User: The target is an acyltransferase from Pseudomonas.

Target sequence: MRALEDIFNISNGVNMGALDVKDTGLNNFVQTEGVKLAGNNIVEMSGQNNRLIIAPGVTLKGVVIKISANNSTVILEAGVRFSGHILVKHGFENSVSIGADTTVGGARIICSEGSSVTIGKDCMLSNGIEIRSTDSHPILNLIGERINPAANVVIGDHVWLAAHVSILKGARIGSNSIVGTRSVVSSSFQQGNEAIAGNPARIVRSGVTWDREHLG

Starting nanobody: QVQLQESGGGLVQAGGSLTLSCAVSGLTSYIKSMGWFRQAPGKEREFVAAIYTFFGLTYYTDSVKGRFTISRDNAKNTVFLQMNSLKPEDTAVYYCAANERANLYKFRSASGYDYWGQGTQVTVSS

Modelled complex:
């Protein structure tokens, strides 16, 4: 892995690895050495000074990654398995990070307006997942001031998101928690070890965790 | 919520060494990077070093390269700053900082960090 200083000092964009990247922007950096690919994968970069860093051994299956923002970072750590979309759309200094050994069956991650989506390690995200740090459009009060700014999304370590869960801007989910199928999380559940469900999501049970292995 | 507490400051002669520690408590799984900043009397707080939780990435301001080493002990949620070959110019209050975002562009700026410690004094006598 290149040193952080080297990443910042590279001019005119660099693509290091086997993943095919369509880069129409300026000074973007891509490191994907050792990434395992399945299905059709689309990576496009059209902004400036962006960094896409995918650790060796990550598996991408049918992925769309589009970075049209600026000075933004997308990081997939070792052991991640990902299917779906990562869209970094507008503004400056966005970040999306997925921690080691997290598996994603199918997610749409939308990050914009200088915000972040941070997912910890050893999470299990099922299919039909949506994660948004933005509403994409302004909601205005009657004097024309925006009242729905983007807000960071933070998911801790060892979190299970069941099928069709939506995580909205500003949501925080503590480690070891479970979010039940079809839930919509728009607030913070930072204590961890919680089962959370509903729309809007609420704590169903505290003092719990989960395991990838089937018992029996 | 994350809380940071520095320790290990003190008085040391020029050319000496000192190790600063930053103990991290609370919801530590959210932390993606940590840094050290310092503030000398009458001066603005300045970046010293940063470490990310991924890829082993570290970064240093030019004036401390080769003399200071930032490191992290994941088991204890502790970050260290090993300071060798200390100079009187290194005299300052040293602050630990932590950040939940993986952005690689704001690590030198105080605004890039979400949580801060109370600081520990380092005094290097000539």
């Amino acid at each position: 892995m290149r040193a952080l200083e080297d990443i910042f000092n590279i001019s005119n964009g660099v693509n290091m690895g086997a993943l095919d990247v369509k880069d129409t922007g300026l000074n973007n950096f891509v490191q994907t050495e050792g990434v395992k690919l399945a299905g059709n994968n689309i990576v496009e970069m059209s902004g400036q000074n962006n960094r896409l860093i995918i650790a060796p051994g990550v598996t991408l299956k049918g992925v769309v990654i589009k970075i049209s923002a600026n000075n933004s970072t997308v990081i997939l750590e070792a052991g991640v398995r990902f299917s779906g979309h990562i869209l970094v759309k507008h503004g400056f200094e966005n970040s999306v990070s997925i921690g080691a050994d997290t598996t994603v069956g199918g997610a749409r991650i939308i990050c914009s307006e200088g915000s972040s989506v941070t997912i910890g390690k050893d999470c299990m995200l099922s299919n039909g997942i949506e994660i948004r740090s933005t509403d994409s459009h302004p909601i205005l009060n009657l004097i024309g001031e925006r009242i729905n700014p983007a807000a960071n999304v933070v998911i801790g370590d060892h979190v299970w998101l069941a099928a069709h869960v939506s995580i909205l801007k500003g949501a925080r989910i503590g480690s070891n928690s479970i979010v039940g199928t079809r839930s919509v999380v728009s607030s913070s559940f930072q204590q961890g070890n919680e089962a959370i469900a509903g729309n809007p999501a609420r704590i169903v049970r505290s003092g719990v965790t989960w395991d990838r292995e089937h018992l029996g | 919520q994350v809380q940071l507490q520095e320790s290990g400051g003190g008085l040391v002669q020029a050319g000496g060494s000192l190790t600063l520690s930053c103990a991290v408590s609370g919801l530590t799984s959210y932390i993606k990077s940590m840094g050290w900043f310092r503030q000398a009397p009458g001066k603005e707080r300045e970046f010293v070093a940063a470490i990310y939780t991924f890829f082993g990435l570290t970064y240093y301001t030019d004036s401390v390269k080769g003399r200071f080493t930032i490191s992290r002990d994941n088991a204890k949620n502790t970050v260290f700053l090993q300071m060798n070959s200390l100079k009187p110019e290194d005299t300052a209050v040293y602050y630990c900082a932590a950040n939940e975002r993986a952005n690689l562009y704001k690590f030198r700026s105080a605004s890039g960090y979400d949580y801060w410690g109370q600081g520990t004094q380092v005094t290097v006598s000539s």

All structures and binding changes here are computed predictions, not lab measurements.

Binder Lys32 (numbering sequentially along each chain), in CDR1, forms a salt bridge with target Glu77 and rests against Thr118. Does the Lys32Arg variant gain or lose affinity?

Expert: It gains predicted affinity and becomes the best design so far. Arginine gives up the salt bridge, keeps target Thr118 and hydrogen-bonds to the Ile119 backbone. Its longer reach and extra donors probably suit this strand.

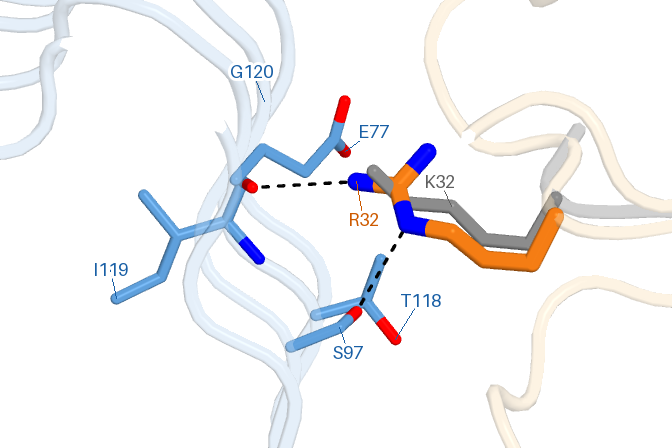
Lys32Arg near target Glu77, Thr118 and Ile119, with the old side chain gray, the new one orange and target residues blue. Throughout, dashed lines are the polar contacts of just the one model drawn; the text counts only contacts that most of the models share.

User: Imagine Arg32Thr, replacing the arginine that meets target Thr118 and Ile119. How would affinity compare?

Expert: It is predicted to be far lower, so Arg32 stays. Threonine only grazes target Ser97 and Thr118, and seems too short to span the gap. Elsewhere, binder Phe55 loses target Ile75, while binder Leu57 picks up target Arg2.

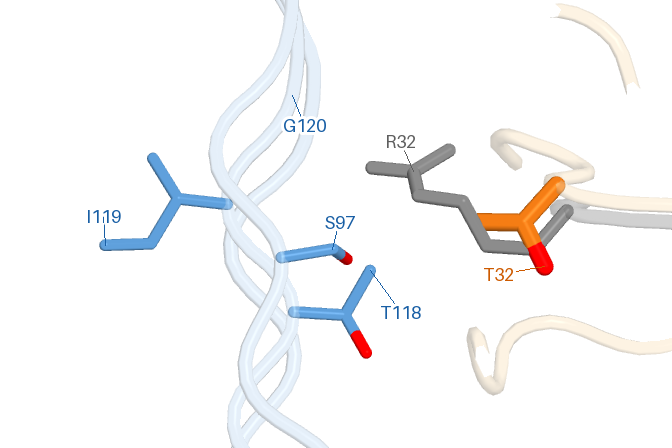
Arg32Thr beside target Ser97, Thr118 and Ile119.

User: Binder Phe55, in CDR2, lies against target Ile53 and Ile75. Does Phe55Ile reduce affinity?

Expert: Yes, sharply in the prediction, and Phe55 is kept. The variant has no reliable modelled pose, so contacts cannot explain the loss. Possibly isoleucine covers this hydrophobic patch less well than a ring.

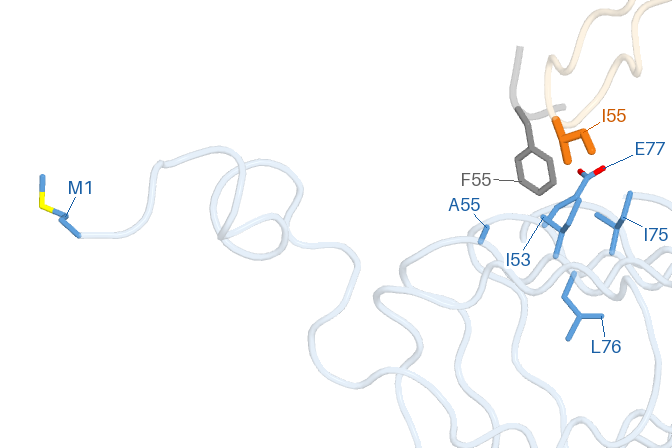
Phe55Ile with target Ile53, Ala55 and Ile75.

User: Binder Tyr30, in CDR1, touches target Val154, Gly156 and Arg172 and hydrogen-bonds to the Ile173 backbone. Would Tyr30Leu be preferred?

Expert: No, the best design so far is predicted to bind far better. Leucine retains target Val154 and Gly156 but loses Arg172 and the hydrogen bond, suggesting that it fills too little of this site.

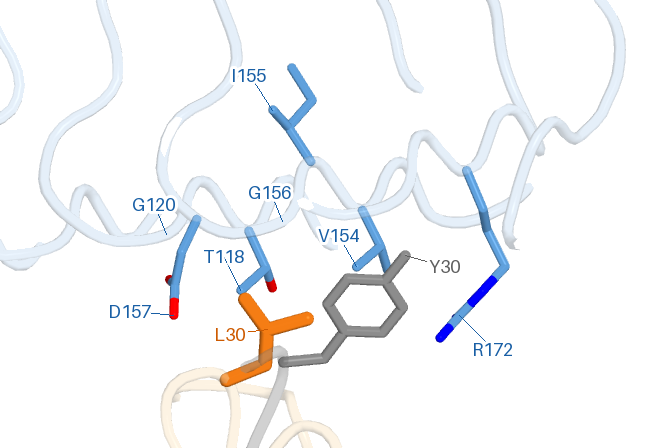
Tyr30Leu near target Val154, Gly156 and Arg172.

User: Binder Arg101, in CDR3, contacts target Ser116. What is the expected affinity change for Arg101Phe?

Expert: A decrease is expected, so Arg101 remains. The ring touches target Ser116 and Asn152, but binder Lys106 loses its salt bridge to target Glu93. This polar surface may be a poor match for a hydrophobic ring.

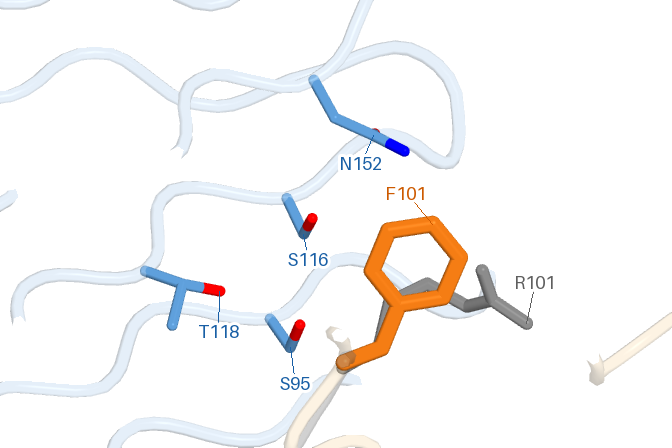
Arg101Phe beside target Ser116 and Asn152.

User: Returning to binder Tyr30, with its packing around target Val154 and its bond to Ile173, does Tyr30Phe gain or lose affinity?

Expert: It gains modelled affinity and is carried forward with Arg32. The hydrogen bond goes, but the ring keeps target Val154, Gly156 and Arg172 and also settles against Ile173, Gly174 and Gln190. Together with the leucine result, this suggests that the ring matters more than the hydroxyl.

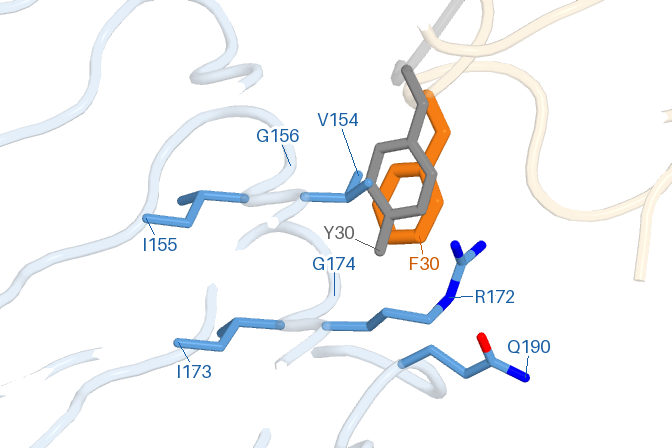
Tyr30Phe among target Val154, Arg172, Ile173, Gly174 and Gln190.

User: Binder Phe55 now contacts target Ile53, Ala55, Ile75 and Glu77. How would a variant differing only by Phe55Glu compare?

Expert: Its computed affinity is far lower, and it is set aside. Glutamate merely brushes target Arg2, and new contacts from binder Ile51, Phe54 and Leu57 do not compensate. A carboxylate is probably unwelcome on a hydrophobic patch bordered by target Glu77.

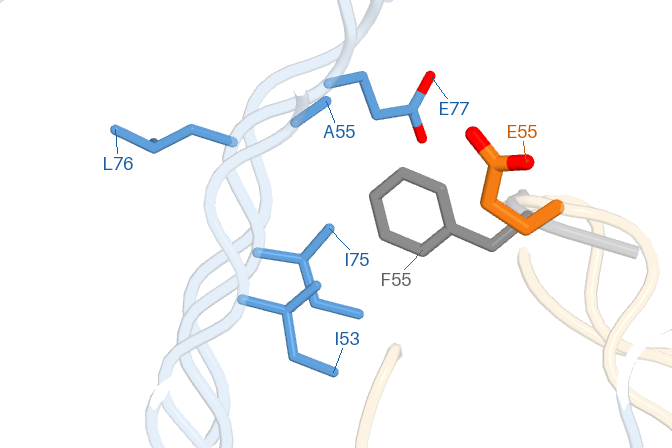
Phe55Glu with target Ile53, Ala55, Ile75 and Glu77.

User: Binder Tyr105, in CDR3, sits against target Asn49, Arg51 and Asn71, hydrogen-bonding to Arg51 and the Asn49 backbone. Does Tyr105Phe reduce affinity?

Expert: No, it raises predicted affinity and joins the best design so far. Both hydrogen bonds disappear, yet the ring keeps those neighbours and adds target Phe8, while binder Phe55 gains target Met1. The hydroxyl's bonds may not have repaid the cost of shedding its water.

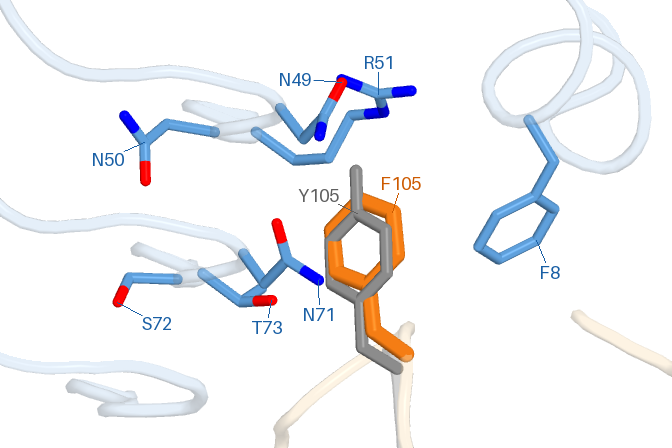
Tyr105Phe among target Phe8, Asn49, Arg51 and Asn71.

User: With binder Phe55 touching target Met1 as well as Ile53, Ala55, Ile75 and Glu77, would Phe55Glu be preferred in this background?

Expert: No, the phenylalanine version is modelled to bind far better and stays. Glutamate only skims target Met1, again suggesting that charge suits the patch poorly. Binder Thr58 gains a backbone hydrogen bond to target Leu4, but binder Ala102 and Leu104 lose contacts with target Ser95 and Arg51, respectively.

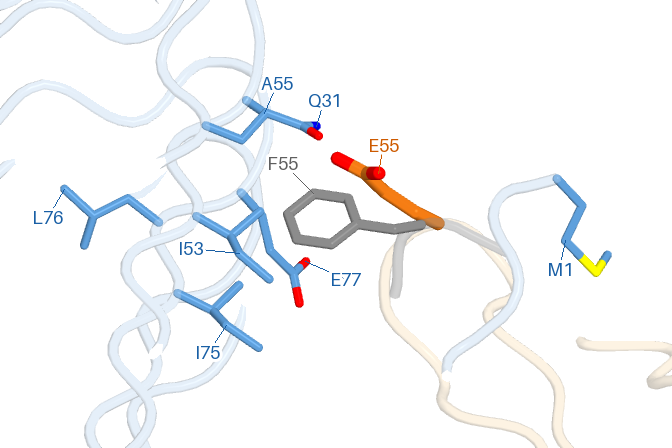
Phe55Glu near target Met1, Ile53, Ile75 and Glu77.

User: Binder Ser109, in CDR3, has no consistent target contact. What change is expected for Ser109Arg?

Expert: None to speak of in predicted affinity, so Ser109 stays. Arginine forms a salt bridge with target Glu93 while binder Lys106 loses its own, apparently an even trade.

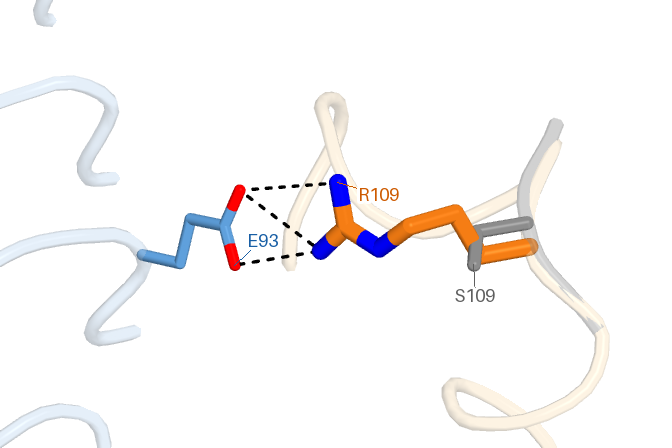
Ser109Arg beside target Glu93.

User: Binder Thr53, in CDR2, also lacks a stable partner on the target. Does Thr53Asp gain or lose affinity?

Expert: Neither; computed affinity is conserved, and the mutation is not kept. Aspartate scarcely reaches target Glu77, and gains and losses elsewhere, mostly along the target's N-terminal segment, appear to cancel.

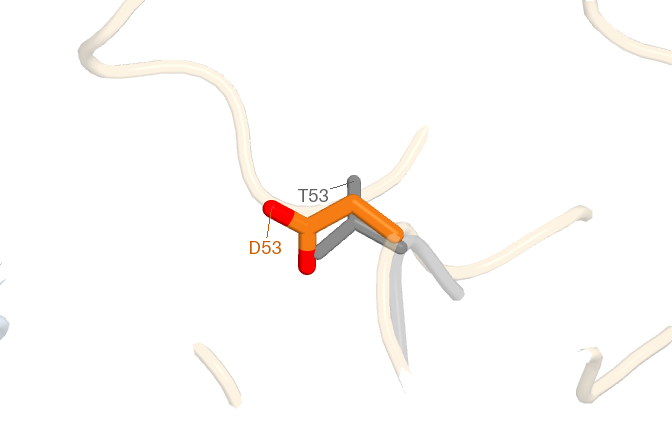
Thr53Asp, with no target residue close enough to be drawn.

User: Binder Ser29, in CDR1, hydrogen-bonds to target Ser175. How would a Ser29Gly variant compare?

Expert: Its predicted affinity is far lower, so serine remains. Glycine loses the bond and makes only glancing contact with target Asp157. Added flexibility might also unsettle the loop carrying binder Phe30.

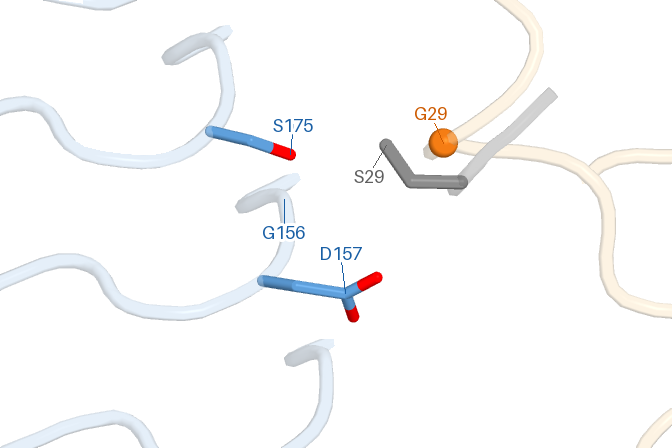
Ser29Gly near target Gly156, Asp157 and Ser175.

User: Does Ser29Asp, replacing that same partner of target Ser175, reduce affinity?

Expert: No, it leaves modelled affinity about as it is, and Ser29 is retained. Aspartate preserves the bond to target Ser175, which may explain why it is tolerated despite the nearby negative charge of target Asp157.

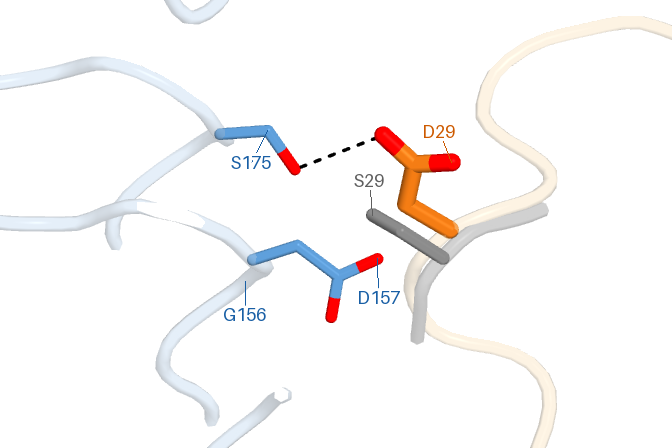
Ser29Asp near target Gly156, Asp157 and Ser175.

User: Would Phe55Ile be preferred in the current design, where the binder's ring contacts target Met1, Ile53, Ala55, Ile75 and Glu77?

Expert: No, the best design so far is predicted to bind much better. Isoleucine holds target Met1, Ile75 and Glu77 but misses Ile53 and Ala55. Hydrophobicity alone seems insufficient without the ring's breadth.

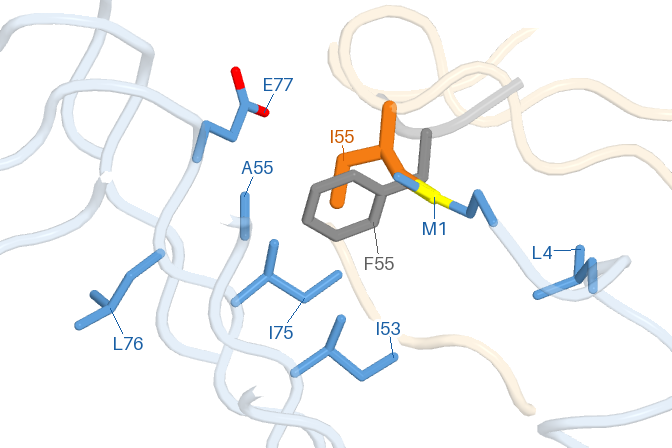
Phe55Ile with target Met1, Ile53, Ala55, Ile75 and Glu77.

User: Which design is best overall, and what does this target want from a binder?

Expert: The best carries Lys32Arg, Tyr30Phe and Tyr105Phe. It has a confidently modelled interface and is predicted to bind far better than the start.

Its sequence: QVQLQESGGGLVQAGGSLTLSCAVSGLTSFIRSMGWFRQAPGKEREFVAAIYTFFGLTYYTDSVKGRFTISRDNAKNTVFLQMNSLKPEDTAVYYCAANERANLFKFRSASGYDYWGQGTQVTVSS

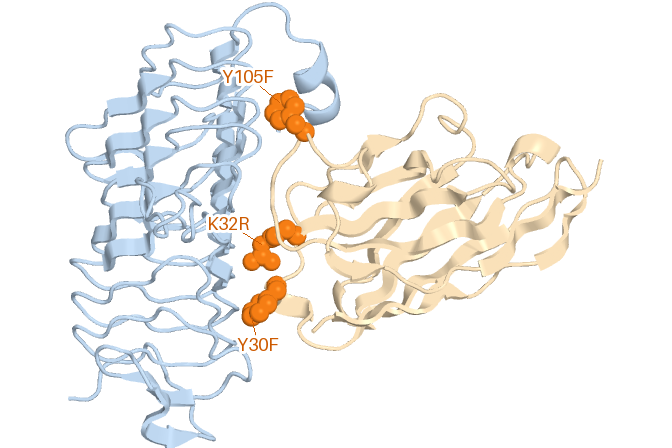
The final complex, with the target pale blue, the binder pale orange and the Arg32, Phe30 and Phe105 side chains as orange spheres.

The predictions favor a phenylalanine in each binder loop: Phe30 against target Val154 and Arg172 to Gly174, Phe55 over target Ile53 and Ile75, and Phe105 beside target Phe8 and Arg51. Around them, they favor a long arginine at binder position 32 reaching target Thr118, a hydrogen-bonding side chain at 29 for target Ser175, and arginine over phenylalanine at 101. A positive partner for target Glu93 may also help.

They disfavor isoleucine or glutamate at binder position 55, leucine at 30, threonine at 32 and glycine at 29. At 30 and 105, they prefer the plain ring even though tyrosine's hydroxyl finds hydrogen-bond partners.